The target is a DUF3846 domain-containing protein from Streptomyces: MTTSPSALLVTPLPFMPTKSTPTTGSAPLDLPRSEQHAWITQQVGGWADAATYHLQAVIHVHGNGVALGLQPNPVLWTLASAWRDRMLPYTLHGPAVITGPEDGNGRYTPLTPQMAAQTQQALQTATDWWLEHDFDIALWPTNPSSRLFAEAVTRTRAVL

The starting design is a 65-residue minibinder: RRDFAVYDRLRKELGGVSKKDFDEAVRLAEQGNIDKALDILEKASKDPKKFAENWNRAAIFLYSL

Computed backbone of the complex, before any changes:
């Protein structure tokens, strides 16, 4: 089995840590453009915004996730804030697909090993911080304590 | 730069923001003035309820410029 992961699927942290771990899953991008975009839409759960916080990566995430009541995703916020080197003043919700930038023909490209490693680091750091501080993820977006992930952002930035 | 079709869609989703006001918000965001850009879009929206429902989409767009 060849490993050809070219995108990472990042799901929200669970409310209950006892049964599931936060995940990144490998995802194929070697598809015709329309099928690739449809697959991204399916994973995100609707029309995805192609948000850029680093020149070498795109976070595909539902832009209206807050209004739709999608589960908060502090991992995405941590990664985006770390890439931007500033804490975002808004939250990100729901699952996301993370790819490399568009190739000019409308197809998204693979993540580099460095970008994939930074995504995995953000997942680990945000998860560790969450468990360490035992806070309610459901309340995270309504609290200026999205700064509770400030250390996670700093630790994610320190890698690579 | 973004596809103009994406710009037109977002203007509608924000409640009918004029092209003039939307372009000014983009200009401010490109200068790093995201808060002012969001203020312009909010004040320019013809449907405040629809703007509020799509605020995060606007923020994501402006921060991605």

The binder's fourth helix lies across a site running from the target's Trp47 and Asp49, past Gly63 and Asn64, to a mostly nonpolar patch of Ala51, Pro89, Tyr90 and Leu92. Its first helix also reaches the target's Trp47. All structures and binding effects here are computed, not measured.

The first design changes alanine 59 to glutamine and leucine 65 to valine. Ala59, in helix 4, rests on the target's Tyr90, while terminal Leu65 has no lasting contact. The pair is predicted to boost binding and becomes the current lead. Gln59 still meets Tyr90 and Val65 stays free, so the contacts don't explain the gain.

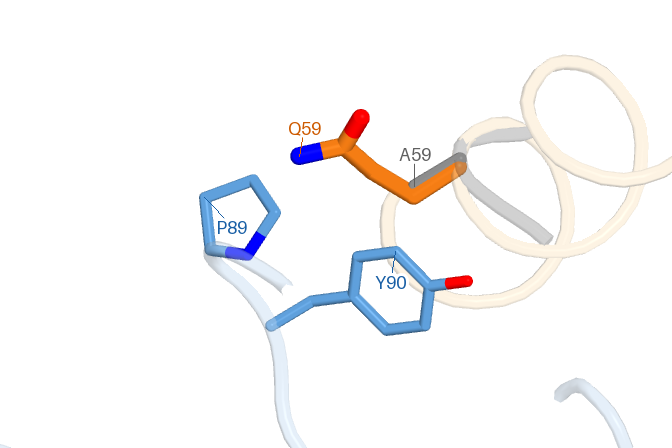
Alanine 59 to glutamine beside target Pro89 and Tyr90, with the old side chain gray, the new one orange and the target blue. These views use one predicted model apiece and draw its polar contacts as dashes; the text counts only contacts that most of the models share.

Next comes arginine 57 to histidine, in helix 4. Arg57 forms a salt bridge with the target's Asp49 and hydrogen bonds to the backbone of its Trp47 and Gly63. This is predicted to diminish binding. The binder cannot be placed reliably, perhaps because a shorter, mostly neutral histidine leaves Trp47 and Asp49 poorly engaged.

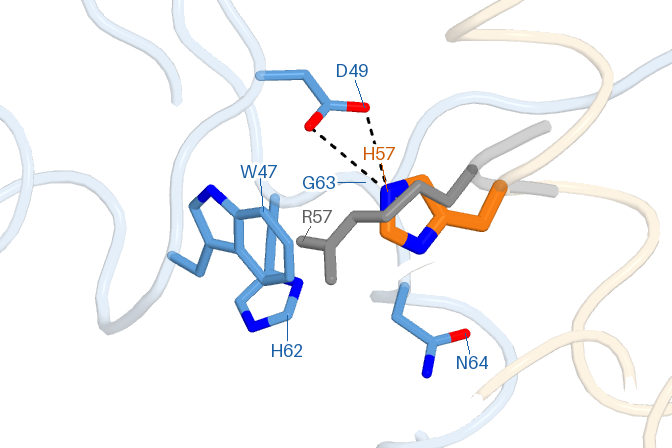
Arginine 57 to histidine near target Trp47, Asp49 and Gly63.

Arginine 57 to alanine is then combined with glutamate 53 to glutamine and serine 64 to alanine, all in helix 4. Glu53 grazes the target's Asn64 and Ala67, and Ser64 touches its Ala51 and hydrogen bonds with Thr52. Predicted binding is sharply diminished, with no dependable arrangement. Losing both the arginine and the serine hydroxyl is a plausible cause.

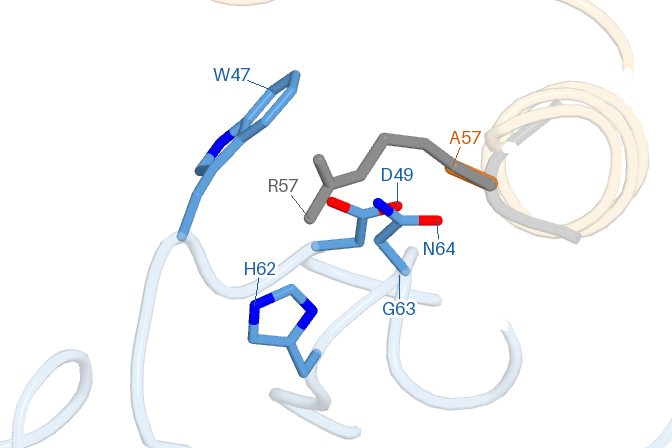
Arginine 57 to alanine, overlaid on the earlier pose, near target Trp47 and Asp49.

Another design changes arginine 2 to lysine, tryptophan 55 to serine and tyrosine 63 to glutamine. Arg2, in the opening loop, brushes the target's Glu102. Both helix 4 aromatics lean on its Tyr90, and Tyr63 also reaches its Arg84, Arg86, Leu88 and Pro89. The set is predicted to diminish binding greatly. No convincing complex forms, possibly because small polar groups cannot replace two broad rings.

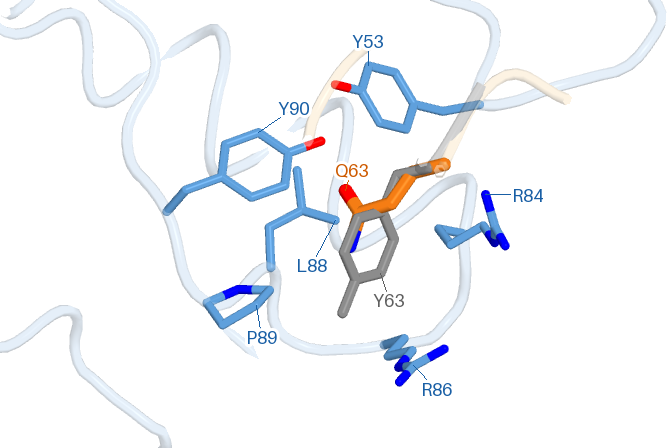
Tyrosine 63 to glutamine, overlaid on the earlier pose, near target Arg86, Pro89 and Tyr90.

Arginine 9 to tyrosine, asparagine 54 to phenylalanine and serine 64 to threonine come together. Arg9, in helix 1, lies against the target's Trp47, while Asn54 and Ser64 hydrogen bond to its Asn64 and Thr52, respectively. Modelled binding diminishes steeply, and the placement is uncertain. Phenylalanine cannot supply asparagine's side-chain hydrogen bond, but any of the three could be responsible.

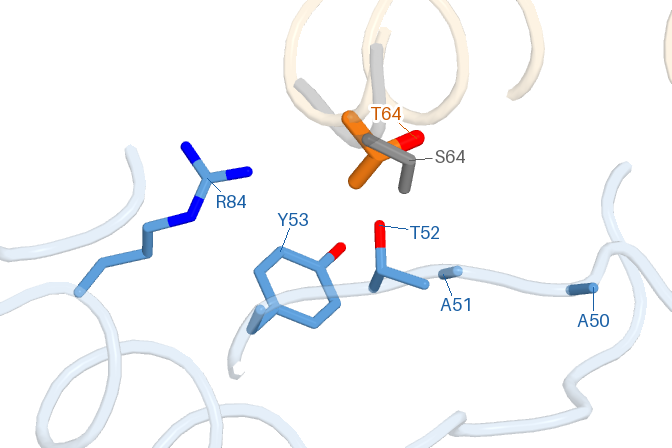
Serine 64 to threonine near target Ala51, Thr52 and Tyr53.

The next substitutions are arginine 2 to alanine, glutamate 53 to histidine and glutamine 59 to aspartate. The first two original residues only skim the target, whereas Gln59 sits on its Tyr90. The result is a large predicted loss of binding, without a trustworthy pose. A short, charged aspartate may suit that aromatic surface poorly, though its effect isn't isolated.

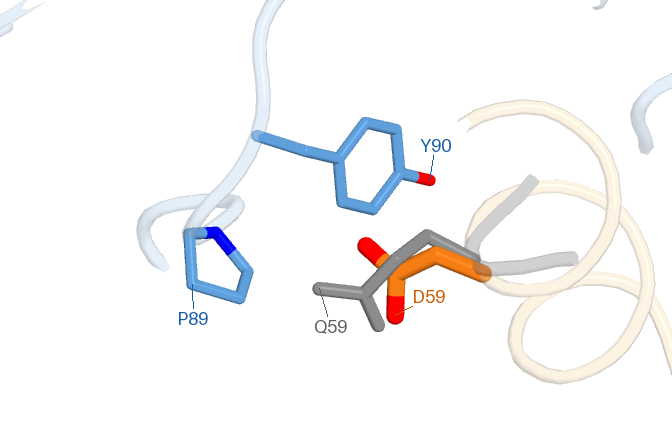
Glutamine 59 to aspartate, overlaid on the earlier pose, beside target Pro89 and Tyr90.

Asparagine 56 to glutamine lengthens a helix 4 side chain that contacts the target's Val66 and hydrogen bonds to its Thr91 backbone. This alone is predicted to diminish binding severely. The binder finds no clear seat, suggesting that the amide must sit at a precise distance from the helix.

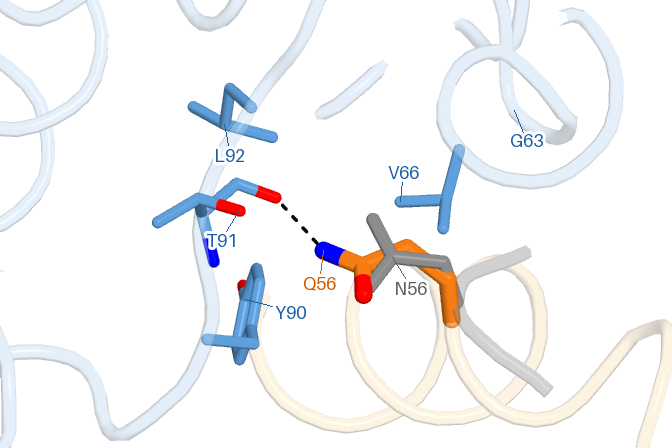
Asparagine 56 to glutamine near target Val66 and Thr91.

Arginine 2 to asparagine, arginine 9 to valine and arginine 57 to methionine replace residues that graze the target's Glu102, cover its Trp47 and pair with its Asp49, respectively. Computed binding is greatly diminished, and the docking is unresolved. Giving up the salt bridge while shrinking a Trp47 partner may be too costly.

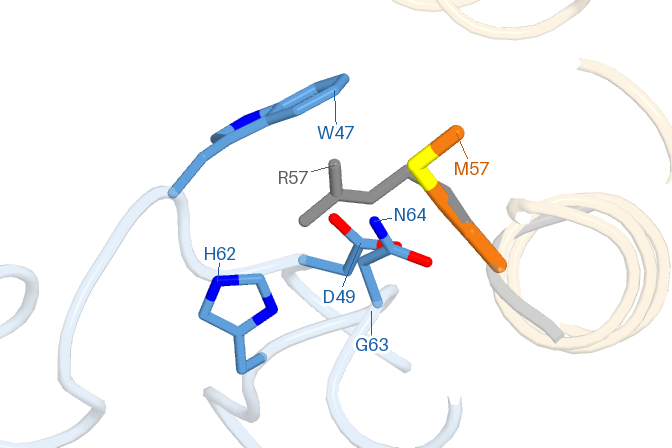
Arginine 57 to methionine, overlaid on the earlier pose, near target Trp47 and Asp49.

The following design changes arginine 9 to glutamate, leucine 10 to glutamine and arginine 57 to glutamate. All three original residues meet the target's Trp47, Leu10 only faintly. It is predicted to diminish binding heavily, and no reliable complex emerges. Glu57 would probably repel the target's Asp49, although the other substitutions may contribute.

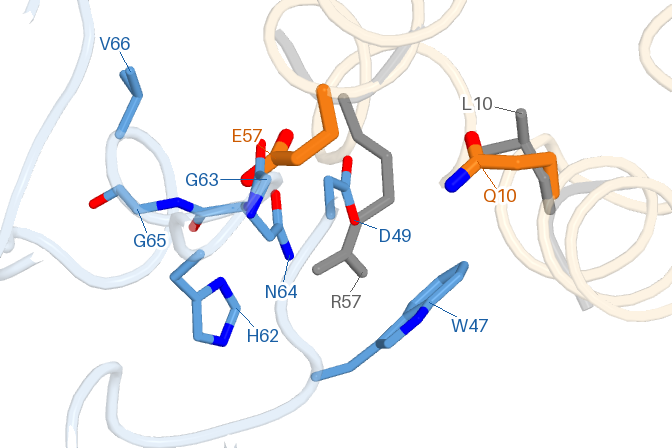
Arginine 57 to glutamate and leucine 10 to glutamine, overlaid on the earlier pose, near target Trp47, Asp49 and Asn64.

Alanine 5 to leucine and valine 6 to serine, in helix 1, join aspartate 47 to serine in a binder loop. None of these positions holds a steady target contact. Predicted binding is essentially unchanged, so the current lead stays. Ser6 just brushes the target's Trp47, apparently too lightly to matter.

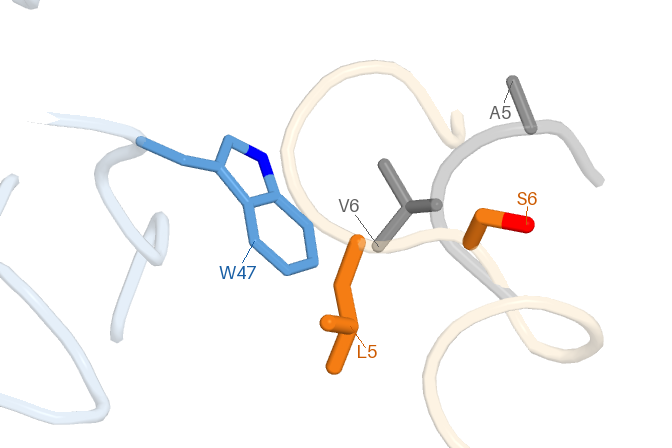
Valine 6 to serine and alanine 5 to leucine with target Trp47.

Then come glutamate 13 to tryptophan, glutamate 53 to proline and isoleucine 60 to leucine. Glu13, in helix 1, touches the target's Trp47, Glu53 is peripheral, and Ile60 nestles among the target's Ala51, Gly63, Tyr90 and Leu92. Binding is predicted to diminish drastically, with no settled pose. Proline could disrupt helix 4, or either of the other new shapes could fit badly.

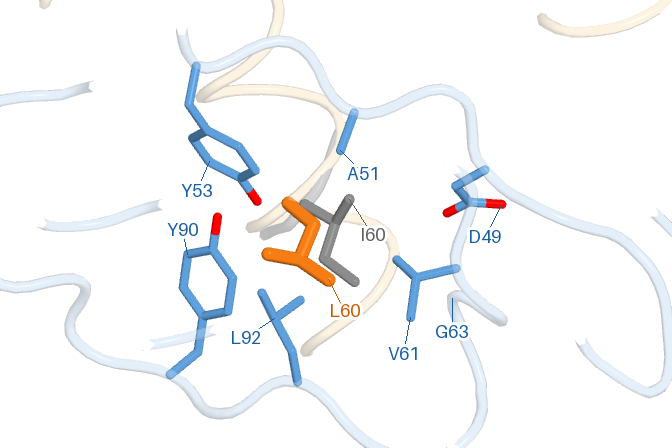
Isoleucine 60 to leucine, overlaid on the earlier pose, among target Ala51, Tyr90 and Leu92.

Phenylalanine 4 to lysine and valine 6 to tyrosine alter two helix 1 residues without steady contacts, alongside serine 64 to threonine at the target's Ala51 and Thr52. This design is predicted to boost binding and becomes the current lead. Lys4 stays free, while Tyr6 lies against the target's Trp47 and hydrogen bonds to its Asp49, which also gains a salt bridge from binder Arg2. Thr64 trades the Thr52 hydrogen bonds for contact with the target's Tyr53. Binder Arg57 no longer presses on Asp49, and binder Trp55 leaves the target's Tyr90. The wider grip around Trp47 and Asp49 plausibly helps, but no single substitution can be credited.

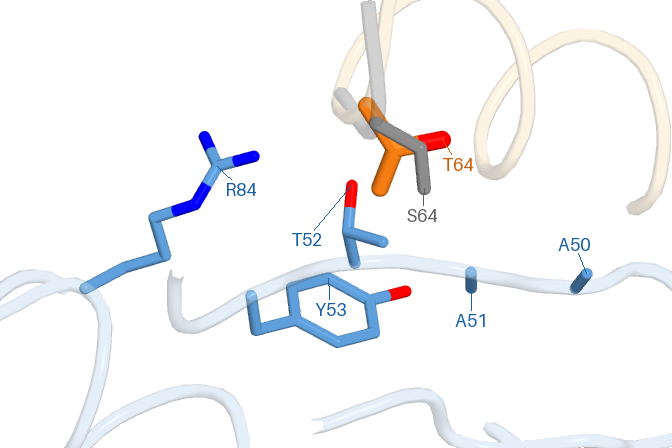
Serine 64 to threonine beside target Ala51, Thr52 and Tyr53.

Glutamine 59 to arginine revisits a contact with the target's Tyr90. It is predicted to diminish binding. Arg59 keeps Tyr90 and adds packing and a hydrogen bond at the target's Pro89, so the contacts don't account for the loss. A charge may simply be unwelcome here.

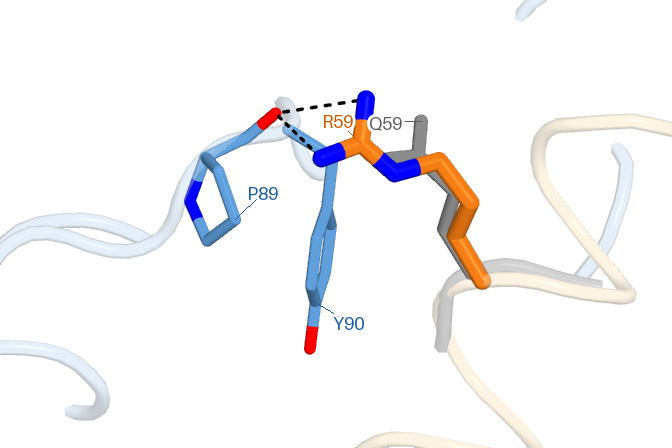
Glutamine 59 to arginine beside target Pro89 and Tyr90.

Asparagine 54 to tyrosine replaces a helix 4 hydrogen-bond partner of the target's Asn64. Modelled binding diminishes. The ring still touches Asn64 but loses the bond, suggesting a preference for the small amide, consistent with the earlier phenylalanine design.

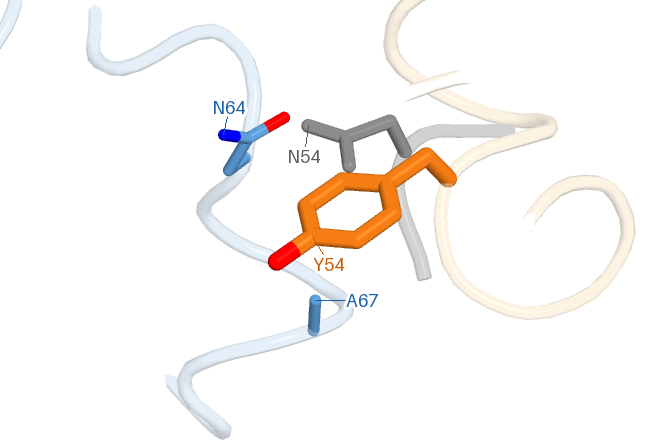
Asparagine 54 to tyrosine near target Asn64 and Ala67.

The next design changes arginine 1 to methionine, alanine 5 to glutamate and glutamine 59 to methionine. Arg1's backbone hydrogen bonds to the target's Glu102, Ala5 is free, and Gln59 meets the target's Tyr90. The combination is predicted to boost binding, making it the current lead. Met1 rests on Glu102 and bonds through its backbone to the target's Tyr108, while Glu5 stays clear. Met59 keeps Tyr90, and binder Trp55 rejoins it. Better nonpolar cover of that ring is one possible explanation.

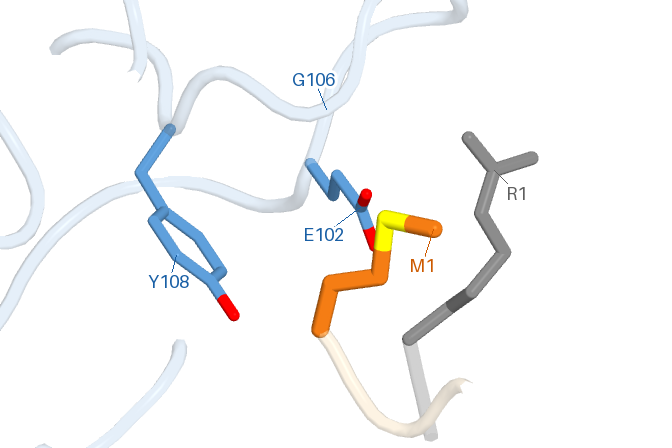
Arginine 1 to methionine near target Glu102, Gly106 and Tyr108.

Aspartate 3 to serine, in the opening loop, and aspartate 39 to glutamate, in helix 3, accompany threonine 64 to serine. Only Thr64 steadily touches the target, at Ala51 and Tyr53. Together they are predicted to diminish binding. Ser64 recovers the hydrogen bonds with the target's Thr52 but loses Tyr53, and the binder's Met1 and Arg2 lose their links to target Tyr108 and Asp49. Those losses may outweigh the recovery.

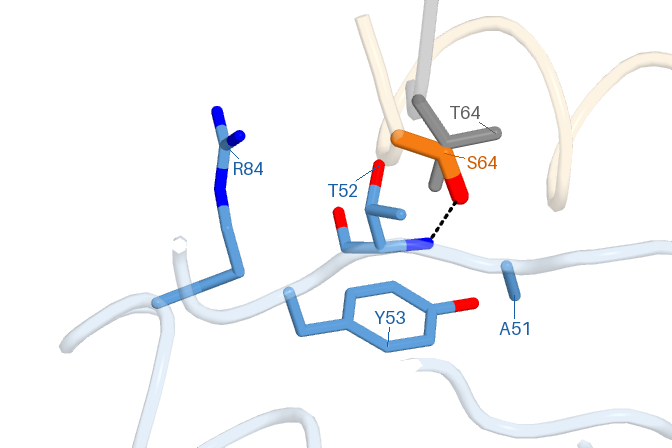
Threonine 64 to serine beside target Ala51, Thr52 and Tyr53.

Arginine 2 to histidine, tryptophan 55 to leucine and asparagine 56 to histidine alter partners of the target's Asp49, Tyr90 and Thr91, respectively. Predicted binding is strongly diminished. His56 still bonds to the Thr91 backbone and adds the target's Gly63, but His2 loses the salt bridge and Leu55 loses Tyr90. These losses probably matter, and histidine may also fit position 56 less well.

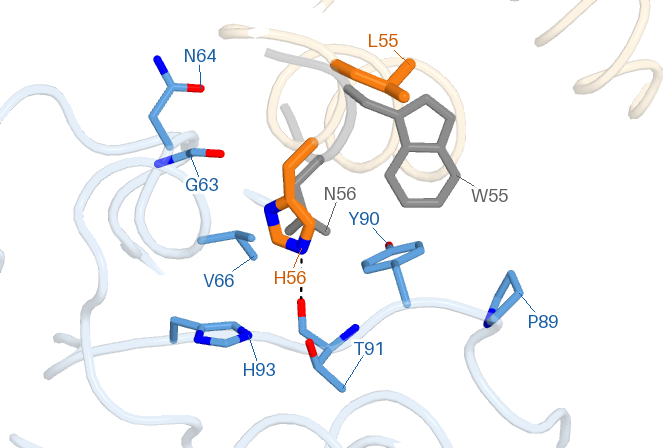
Asparagine 56 to histidine and tryptophan 55 to leucine near target Gly63, Tyr90 and Thr91.

Arginine 57 to glycine removes the side chain from a residue that packs and hydrogen bonds with the target's Trp47 and Gly63. It is predicted to boost binding and gives the new current lead. Gly57 hardly touches Gly63, but binder Leu10 now settles on Trp47, and binder Glu13 and Asn56 gain hydrogen bonds to target Asn64 and Thr91. Earlier replacements of Arg57 came before binder Tyr6 and Arg2 engaged Asp49, so the arginine may have become dispensable, its removal letting neighbours close in. Glycine is untested in that earlier background, leaving this uncertain.

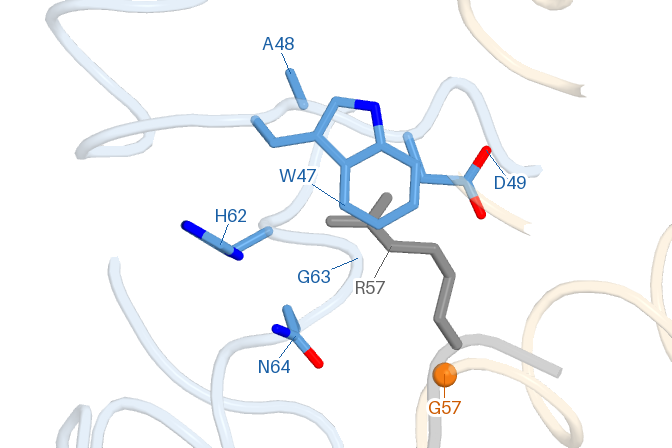
Arginine 57 to glycine near target Trp47, Asp49 and Gly63.

That design is the best overall, with a confidently modelled interface and far better predicted binding than the start. It carries Met1, Lys4, Glu5, Tyr6, Gly57, Met59, Thr64 and Val65: MRDKEYYDRLRKELGGVSKKDFDEAVRLAEQGNIDKALDILEKASKDPKKFAENWNGAMIFLYTV

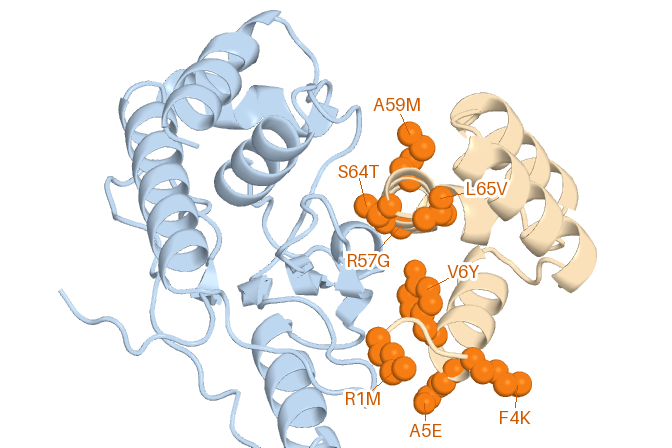
The final complex, with the target pale blue, the binder pale orange and side chains that differ from the start as orange spheres.

For this target, the predictions favor covering two aromatic residues. Its Trp47 takes the binder's Tyr6, Arg9, Leu10 and Glu13, while its Tyr90 takes aromatic or nonpolar side chains, namely binder Trp55, Met59, Ile60 and Tyr63. The target's Asp49 suits a positive partner and a hydrogen-bond donor, here binder Arg2 and Tyr6. With those in place, glycine is favored over arginine at binder position 57. Short amides are preferred at binder positions 54 and 56, facing target Asn64 and Thr91, and the best designs set Thr64 against target Ala51 and Tyr53.

On the binder, the predictions argue against charge at 59, aromatic rings at 54, larger side chains at 56, stripping the aromatics at 55 and 63, and replacing Arg57 while it is the only partner of the target's Asp49.